# Nanobody mutations against a DUF4417 domain-containing protein from Veillonellaceae

Target sequence: MNLWNMTNDRRTYLNLQYGRFHGVGKYDIPELKRQKIKLPEKWIGFNEVNTYKGECTQTGVHFFLDDYQFERIWNRPTVYVKQLSKFSLVATPDFSLYSDYPVAMQIWNHYRKQWLGTYWQTYGISVIPTVSWSNKNSFLWFFDGVPKDSPVILSTVGLGNNREAWKAFYEGWNAMKRCCHPSEVLIYKGKKSILFSRSR

Starting nanobody (VHH), numbered sequentially along the chain: QVQLQESGGGLVQPGGSLRLSCAASGSLSSLVAMGWYRQPPGKQREWVATITSKGRTNYADSVKGRFAISRDNAKNTVYLQMNDLKPEDTAVYYCNALTSRSLSWGQGTQVTVSS

Backbone model:
């Protein structure tokens, strides 16, 4: 039985050749292991990891980029393990959760980011979950697999002066705090600015 | 370009021990990590343990404290020492090797834990 031969396994393009990780919730979302994380002060985007000349062991990697700039990490996850392992902390990818997309696609994007984070943890990479949300319905499943009492990272880029976007942000912020009780919340504000606030 | 051959599987009683070996050959100059996965009967393949080229080890929660992964660089061989085996450890165990260019899998070795 050649279940894991790339030429004979019909699951090869969905990363199923690596198997499944322990899942939680209604949709079997991979659960990130709680890790003892030291938060770096320096951050770069995934688009810069191959050209970065600074101290990788004191630098985090974020994915607050347009999806096309990192979609390849899902398609070829093995290719990036070595490079990402050089960094002190890697955020899970920020696959978009557009509220006007079918809910199945939003759940799929949450599954993919949690799968990648779990996959990286098997190689000893320190991982911080990227949290985001679309509308109130996403609160039912989006925080599945996010470790409690642990740091999270999120972005406020794109909210601008949009009152409806800020209302949705605060609703999700409150839901995230109730569900995850994060020990730290890092906030990406653009131009590599990351701020954190304590969650209580 | 990396070839992997597992060995050391077999039948063992609960509480017993086995040591699996995975001999690697071929283009190993860009090796990132080697690891063990397992596929229980009727279930999907699951991660067991990883050892990086620098010697760092990581384990699934279900085996932590009972299994130990190690590497003999001179022989390009990775071992999985499995202690205190339980019926739920019954599976085909697969070795893999990640290089900068590719992921390779062995053909698997059967481990059966039963009385």
């Amino acid at each position: 039985m050649n279940l894991w031969n790339m030429t004979n396994d019909r699951r090869t393009y969905l990363n199923l050749q690596y198997g499944r990780f322990h899942g939680v919730g209604k949709y079997d979302i991979p659960e990130l292991k709680r890790q003892k994380i030291k938060l770096p002060e320096k951050w770069i985007g995934f688009n810069e990891v191959n050209t970065y000349k600074g101290e990788c062991t004191q630098t985090g990697v974020h994915f607050f980029l347009d999806d096309y700039q990192f979609e390849r990490i899902w398609n070829r996850p093995t290719v990036y393990v070595k490079q990402l392992s050089k960094f002190s902390l890697v955020a899970t990818p920020d696959f978009s959760l557009y509220s006007d997309y079918p809910v199945a696609m939003q759940i799929w994007n949450h599954y993919r980011k949690q799968w990648l984070g779990t996959y990286w943890q098997t190689y000893g990479i320190s991982v911080i979950p990227t949290v985001s949300w679309s509308n109130k319905n996403s609160f039912l499943w989006f925080f599945d697999g996010v470790p409690k009492d642990s740091p999270v990272i999120l972005s406020t880029v794109g909210l601008g002066n949009n009152r409806e976007a800020w209302k949705a942000f605060y609703e999700g912020w409150n839901a995230m705090k109730r569900c995850c009780h994060p020990s730290e919340v890092l906030i990406y504000k653009g131009k590599k600015s990351i701020l954190f606030s304590r969650s209580r | 370009q990396v070839q992997l051959q597992e060995s050391g599987g077999g039948l063992v009683q609960p509480g017993g021990s086995l040591r699996l070996s995975c001999a690697a050959s071929g283009s190993l100059s860009s090796l990132v990590a080697m690891g063990w996965y397992r596929q229980p009967p009727g279930k999907q393949r699951e991660w067991v343990a990883t050892i990086t080229s620098k010697g760092r080890t990581n384990y699934a929660d279900s085996v932590k404290g009972r299994f130990a992964i190690s590497r003999d660089n001179a022989k390009n061989t990775v071992y999985l020492q499995m202690n205190d085996l339980k019926p739920e450890d019954t599976a085909v165990y697969y070795c893999n090797a990640l290089t900068s260019r590719s992921l390779s899998w062995g053909q698997g070795t059967q481990v059966t834990v039963s009385s």

All structures and effects on binding described here came from computational prediction, not from laboratory measurement.

## CDR contacts with the target's T78–K82 helix, Y123 and G124

The first candidate, L98A in CDR3, was expected to hurt binding severely. In the starting design, L98 packed against target T78, V81 and Y123, bridging two helical segments. With alanine, no reliable binding pose was found, which suggested that this largely nonpolar patch needed more bulk than a methyl group could supply. The starting design remained the parent.

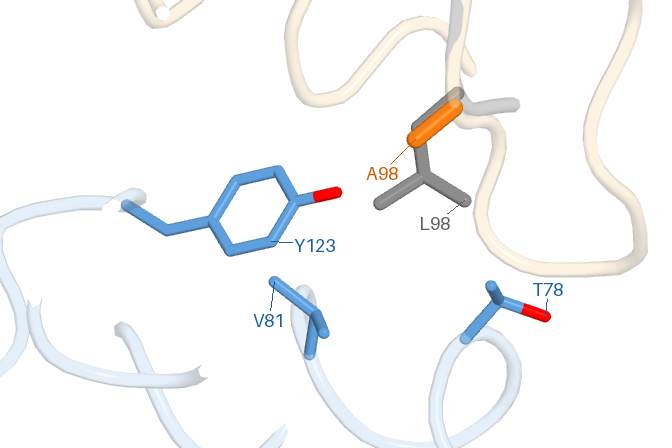
L98A is shown beside target T78, V81 and Y123, with the old side chain in gray, the new one in orange and the target's residues in blue. Here and below, any dashes link polar atoms that lie close in one sampled model; a bond that most other predictions lack is treated as absent in the text.

R56N, in CDR2, made no appreciable predicted difference and was not kept. The arginine had rested against target G124, whereas the shorter asparagine found no consistent partner. The nanobody also shifted, and its framework Y37 lost its packing with target Y18. Neither contact appeared essential in this setting.

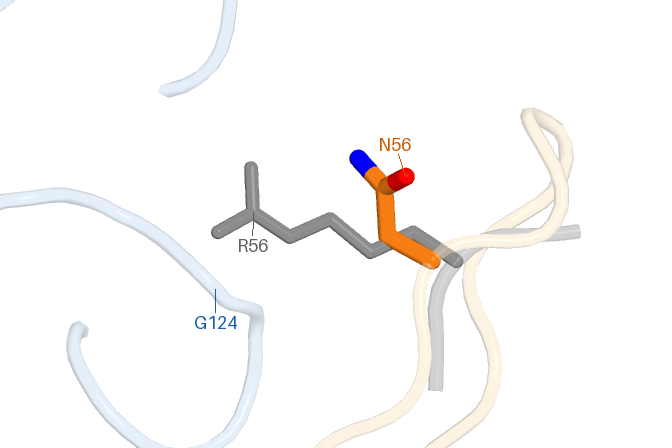
R56N is shown near target G124.

Combining V32E in CDR1 with L98H and L103Y in CDR3 produced a large predicted loss. In the parent, V32 lay against target K82, L98 occupied the patch described above, and L103 touched target Y18 and T78. The candidate could not be placed with confidence and was discarded. Although glutamate might in principle pair with K82, every substitution put a polar or charged group on a former aliphatic contact. The damage could not be assigned to any one of them.

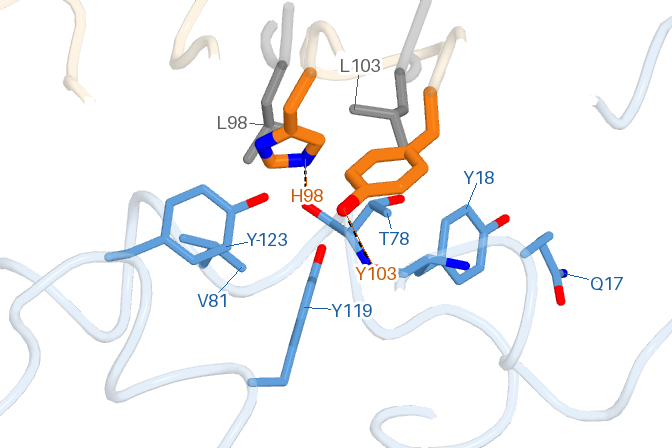
L98H and L103Y are shown with target Q17, Y18, T78, V81, Y119 and Y123.

V32N on its own was also expected to hurt severely, and it was dropped. The packing of valine against target K82 gave way to a model with no dependable pose. Asparagine is close to valine in size but is polar and lacks its β-branch. Because a lysine has a long hydrocarbon stem, the contact at K82 may have called for a nonpolar partner despite the charge at its tip.

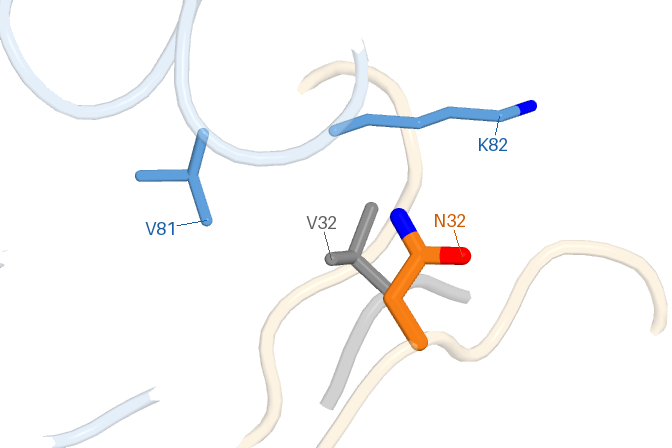
V32N is shown next to target V81 and K82.

A33G, in CDR1, gave a clear predicted gain and became the parent. The alanine had packed against target Y123, which glycine only grazed. In exchange, two CDR2 residues made new contacts, T52 with target Y123 and N58 with target T122. Removing the methyl group probably let the neighboring surface settle closer to the target, so that giving up a local contact improved the overall fit.

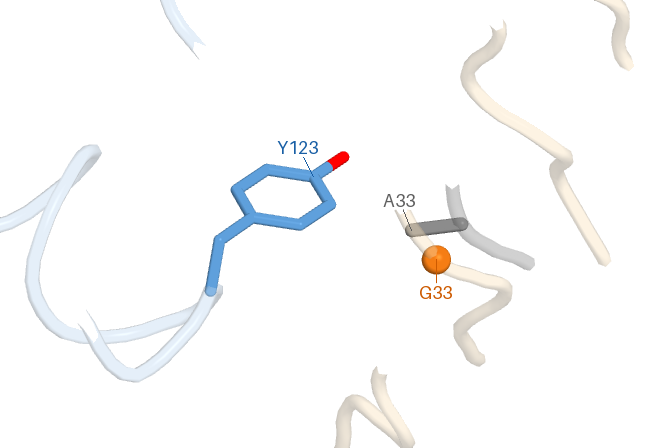
A33G is shown beside target Y123.

## The CDR3 loop and its neighbors at target K82

The conservative CDR3 mutation R101K left predicted binding essentially unchanged and was not adopted. Neither basic side chain held a persistent contact with the target. Elsewhere, the nanobody's Y37 traded target Y18 for G19, and its R45 and Y94 lost their packing with target W4. These framework rearrangements had no evident net effect.

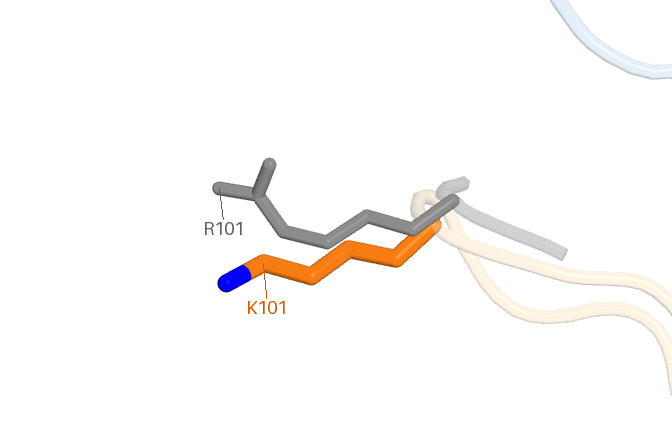
R101K is shown with no target residue close enough to be drawn.

S100G, one position earlier in CDR3, was expected to help and was carried forward. Serine had only brushed target K82, and glycine similarly made slight contact with target T78 and K82. The more notable changes were next door, where the nanobody's R101 began to pack against target V79 while L98 lost its packing with target T78. Glycine allows backbone conformations that other residues disfavor, and it may have let the loop lie more comfortably along the helix.

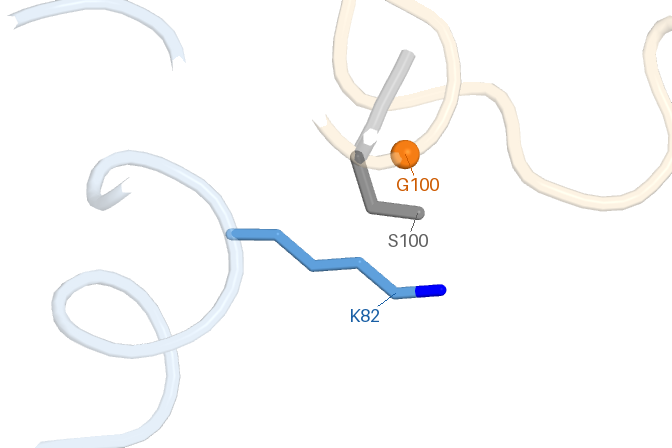
S100G is shown near target K82.

A clear predicted loss followed from G100D, so glycine stayed. Where glycine had hardly touched the target, aspartate packed against K82 and formed a salt bridge with it. The nanobody's L98 also regained target T78, but R101 no longer packed against target V79. An exposed salt bridge often contributes little once both charges have been partly stripped of water. Here it apparently failed to offset losing the loop arrangement seen with glycine rather than serine or aspartate.

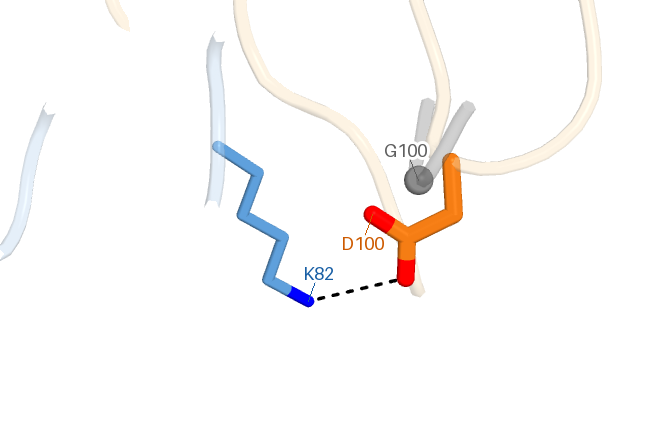
G100D is shown with target K82.

The candidate carrying V32I, G33A and G100S was expected to hurt substantially and was set aside. Isoleucine packed against target K82 as valine had, alanine resumed packing against target Y123, and serine lightly touched K82. In CDR3, L98 recovered target T78, but R101 lost target V79 and L103 lost T78. Two of these mutations reversed the earlier gains, which plausibly explained at least part of the result. The effect of isoleucine itself remained unresolved.

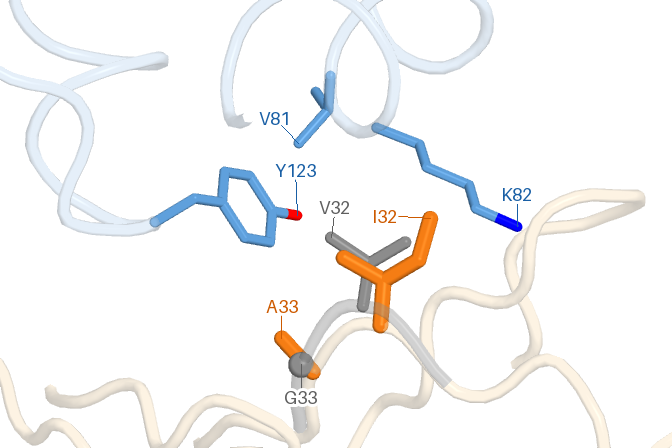
V32I and G33A are shown with target V81, K82 and Y123.

## The CDR1 and CDR2 face

S30T, in CDR1, was predicted to be neutral and was not retained. Serine and threonine both made only glancing contact with target K82, consistent with a peripheral position that had room for an extra methyl group. New framework contacts, from Y37 to target G19 and from Q39 to target W4, brought no discernible benefit.

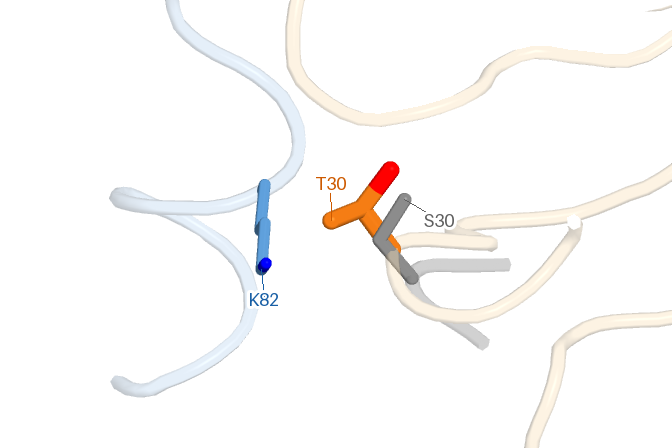
S30T is shown near target K82.

In CDR2, T52F caused a large predicted loss and was rejected. Threonine had packed against target Y123 in the parent, but the phenylalanine candidate yielded no credible pose. Aromatic rings can stack favorably on tyrosine, yet this site probably had too little space for one, particularly if A33G had already drawn the surfaces together.

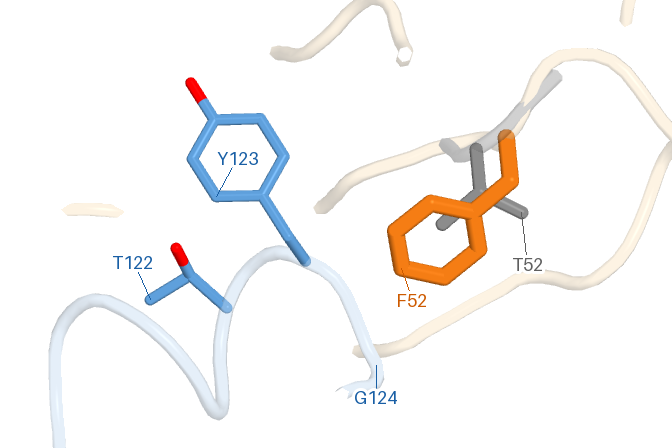
T52F is shown with target T122, Y123 and G124.

Together, R56K and N58V in CDR2 and R101K in CDR3 were expected to help, and this candidate became the parent. K56 kept the hydrogen bond that R56 had by then formed with the backbone of target G124, and it added packing against that residue. N58 had packed against target T122 and hydrogen-bonded to its backbone, whereas V58 only skimmed target Q121, T122 and G124. K101 preserved the arginine's backbone hydrogen bond to target T78 and its packing against V79, and L98 regained T78.

The added packing may have outweighed the lost hydrogen bond, but no single mutation could be credited. R101K had been neutral alone, although in an earlier parent where that position did not engage the target.

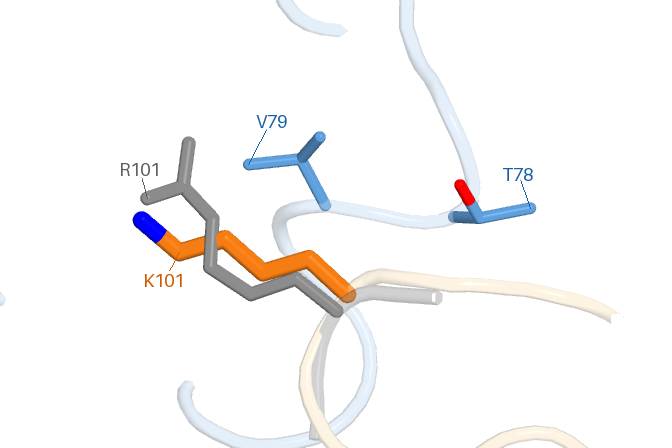
R101K is shown beside target T78 and V79.

G33T, in CDR1, was expected to hurt badly, and the parent was left as it was. Threonine packed against target Y123, which glycine had scarcely reached. However, the nanobody's T50 lost its packing with target T122 and Y123, and L98 lost target T78. As with alanine, a side chain at this position seemed to act as a wedge, making its own contact at the expense of those around it.

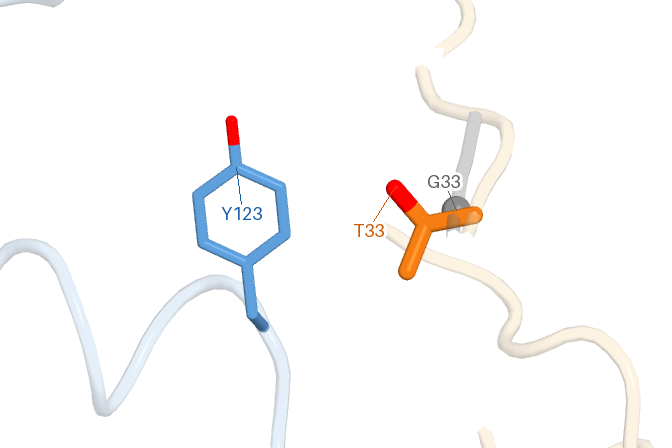
G33T is shown against target Y123.

## Contacts along the target's T78–K82 helix

Reversing the charge in CDR3 with K101E brought neither a predicted gain nor a predicted loss, and lysine was retained. Glutamate kept both the backbone hydrogen bond to target T78 and the packing against target V79. Arginine, lysine and glutamate had now all supported these contacts, which suggested that the main chain and the hydrocarbon portion of the side chain mattered more than the terminal charge.

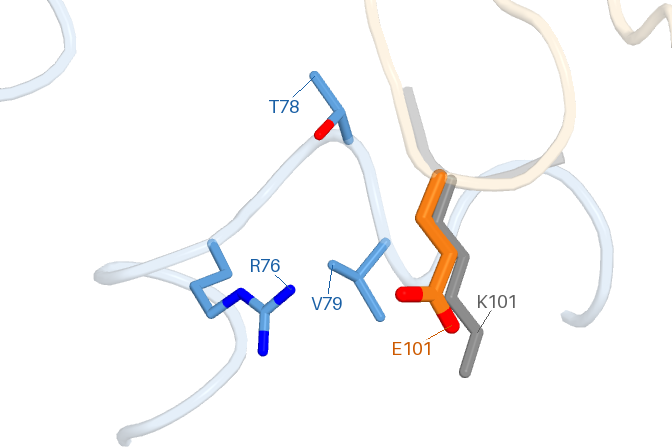
K101E is shown with target R76, T78 and V79.

V32S in CDR1, combined with L98S and G100T in CDR3, led to a large predicted loss and was not kept. In the parent, V32 packed against target K82, L98 packed against target T78, V81 and Y123, and G100 lay lightly against the helix. No trustworthy pose remained after the mutations. Shrinking two nonpolar contacts to serine while adding a side chain at position 100 echoed earlier unfavorable changes, although the individual contributions were not separated.

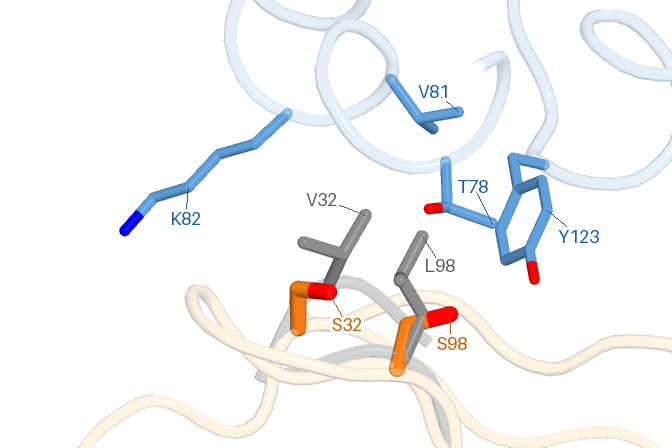
L98S and V32S are shown with target T78, V81, K82 and Y123, with the variant laid onto the parent's pose.

## The overall interface

The best design carried A33G, R56K, N58V, S100G and R101K. It represented a large predicted gain over the starting nanobody, and its interface was modelled with confidence.

Final sequence: QVQLQESGGGLVQPGGSLRLSCAASGSLSSLVGMGWYRQPPGKQREWVATITSKGKTVYADSVKGRFAISRDNAKNTVYLQMNDLKPEDTAVYYCNALTGKSLSWGQGTQVTVSS

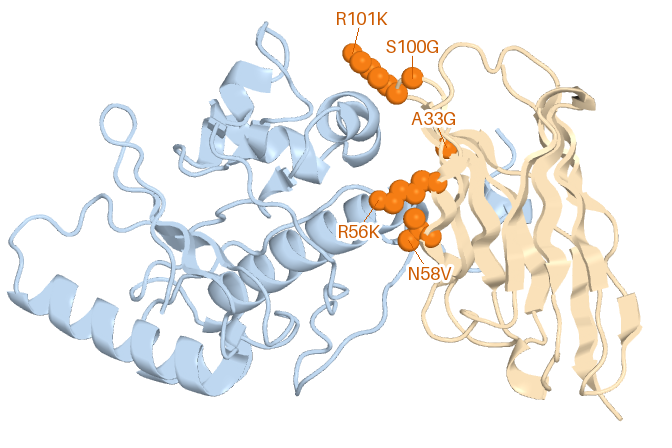
The whole final complex is shown with the target in pale blue, the nanobody in pale orange and the side chains that differ from the start as orange spheres.

For this target, the predictions favored aliphatic contacts from the nanobody's L98, against target T78, V81 and Y123, and from V32, against target K82. They also favored glycine at nanobody positions 33 and 100, which apparently made room for neighboring residues, and the compact T52 beside target Y123. K56 and V58 were favored as part of a combination with K101. Position 101 accepted either charge while contacting target T78 and V79, and position 30 accepted serine or threonine.

Other nanobody residues supported the modelled interface but were never varied individually. T50 hydrogen-bonded to the backbone of target T122 and packed against T122 and Y123, while L103 lay against target Y18 and T78. In the framework, W47 packed against target F21 and T122, Y37 hydrogen-bonded to the backbone of target Y18, R45 made a main-chain hydrogen bond with target R20, and D61 formed a salt bridge with target K33.

The predictions argued against shrinking the nanobody's L98, making position 32 polar, adding a side chain at 33 or placing a bulky ring at 52. They also disfavored giving up G100 for a salt bridge to target K82. Overall, they favored a close fit around target Y123 and the T78–K82 helix over new contacts that displaced existing ones.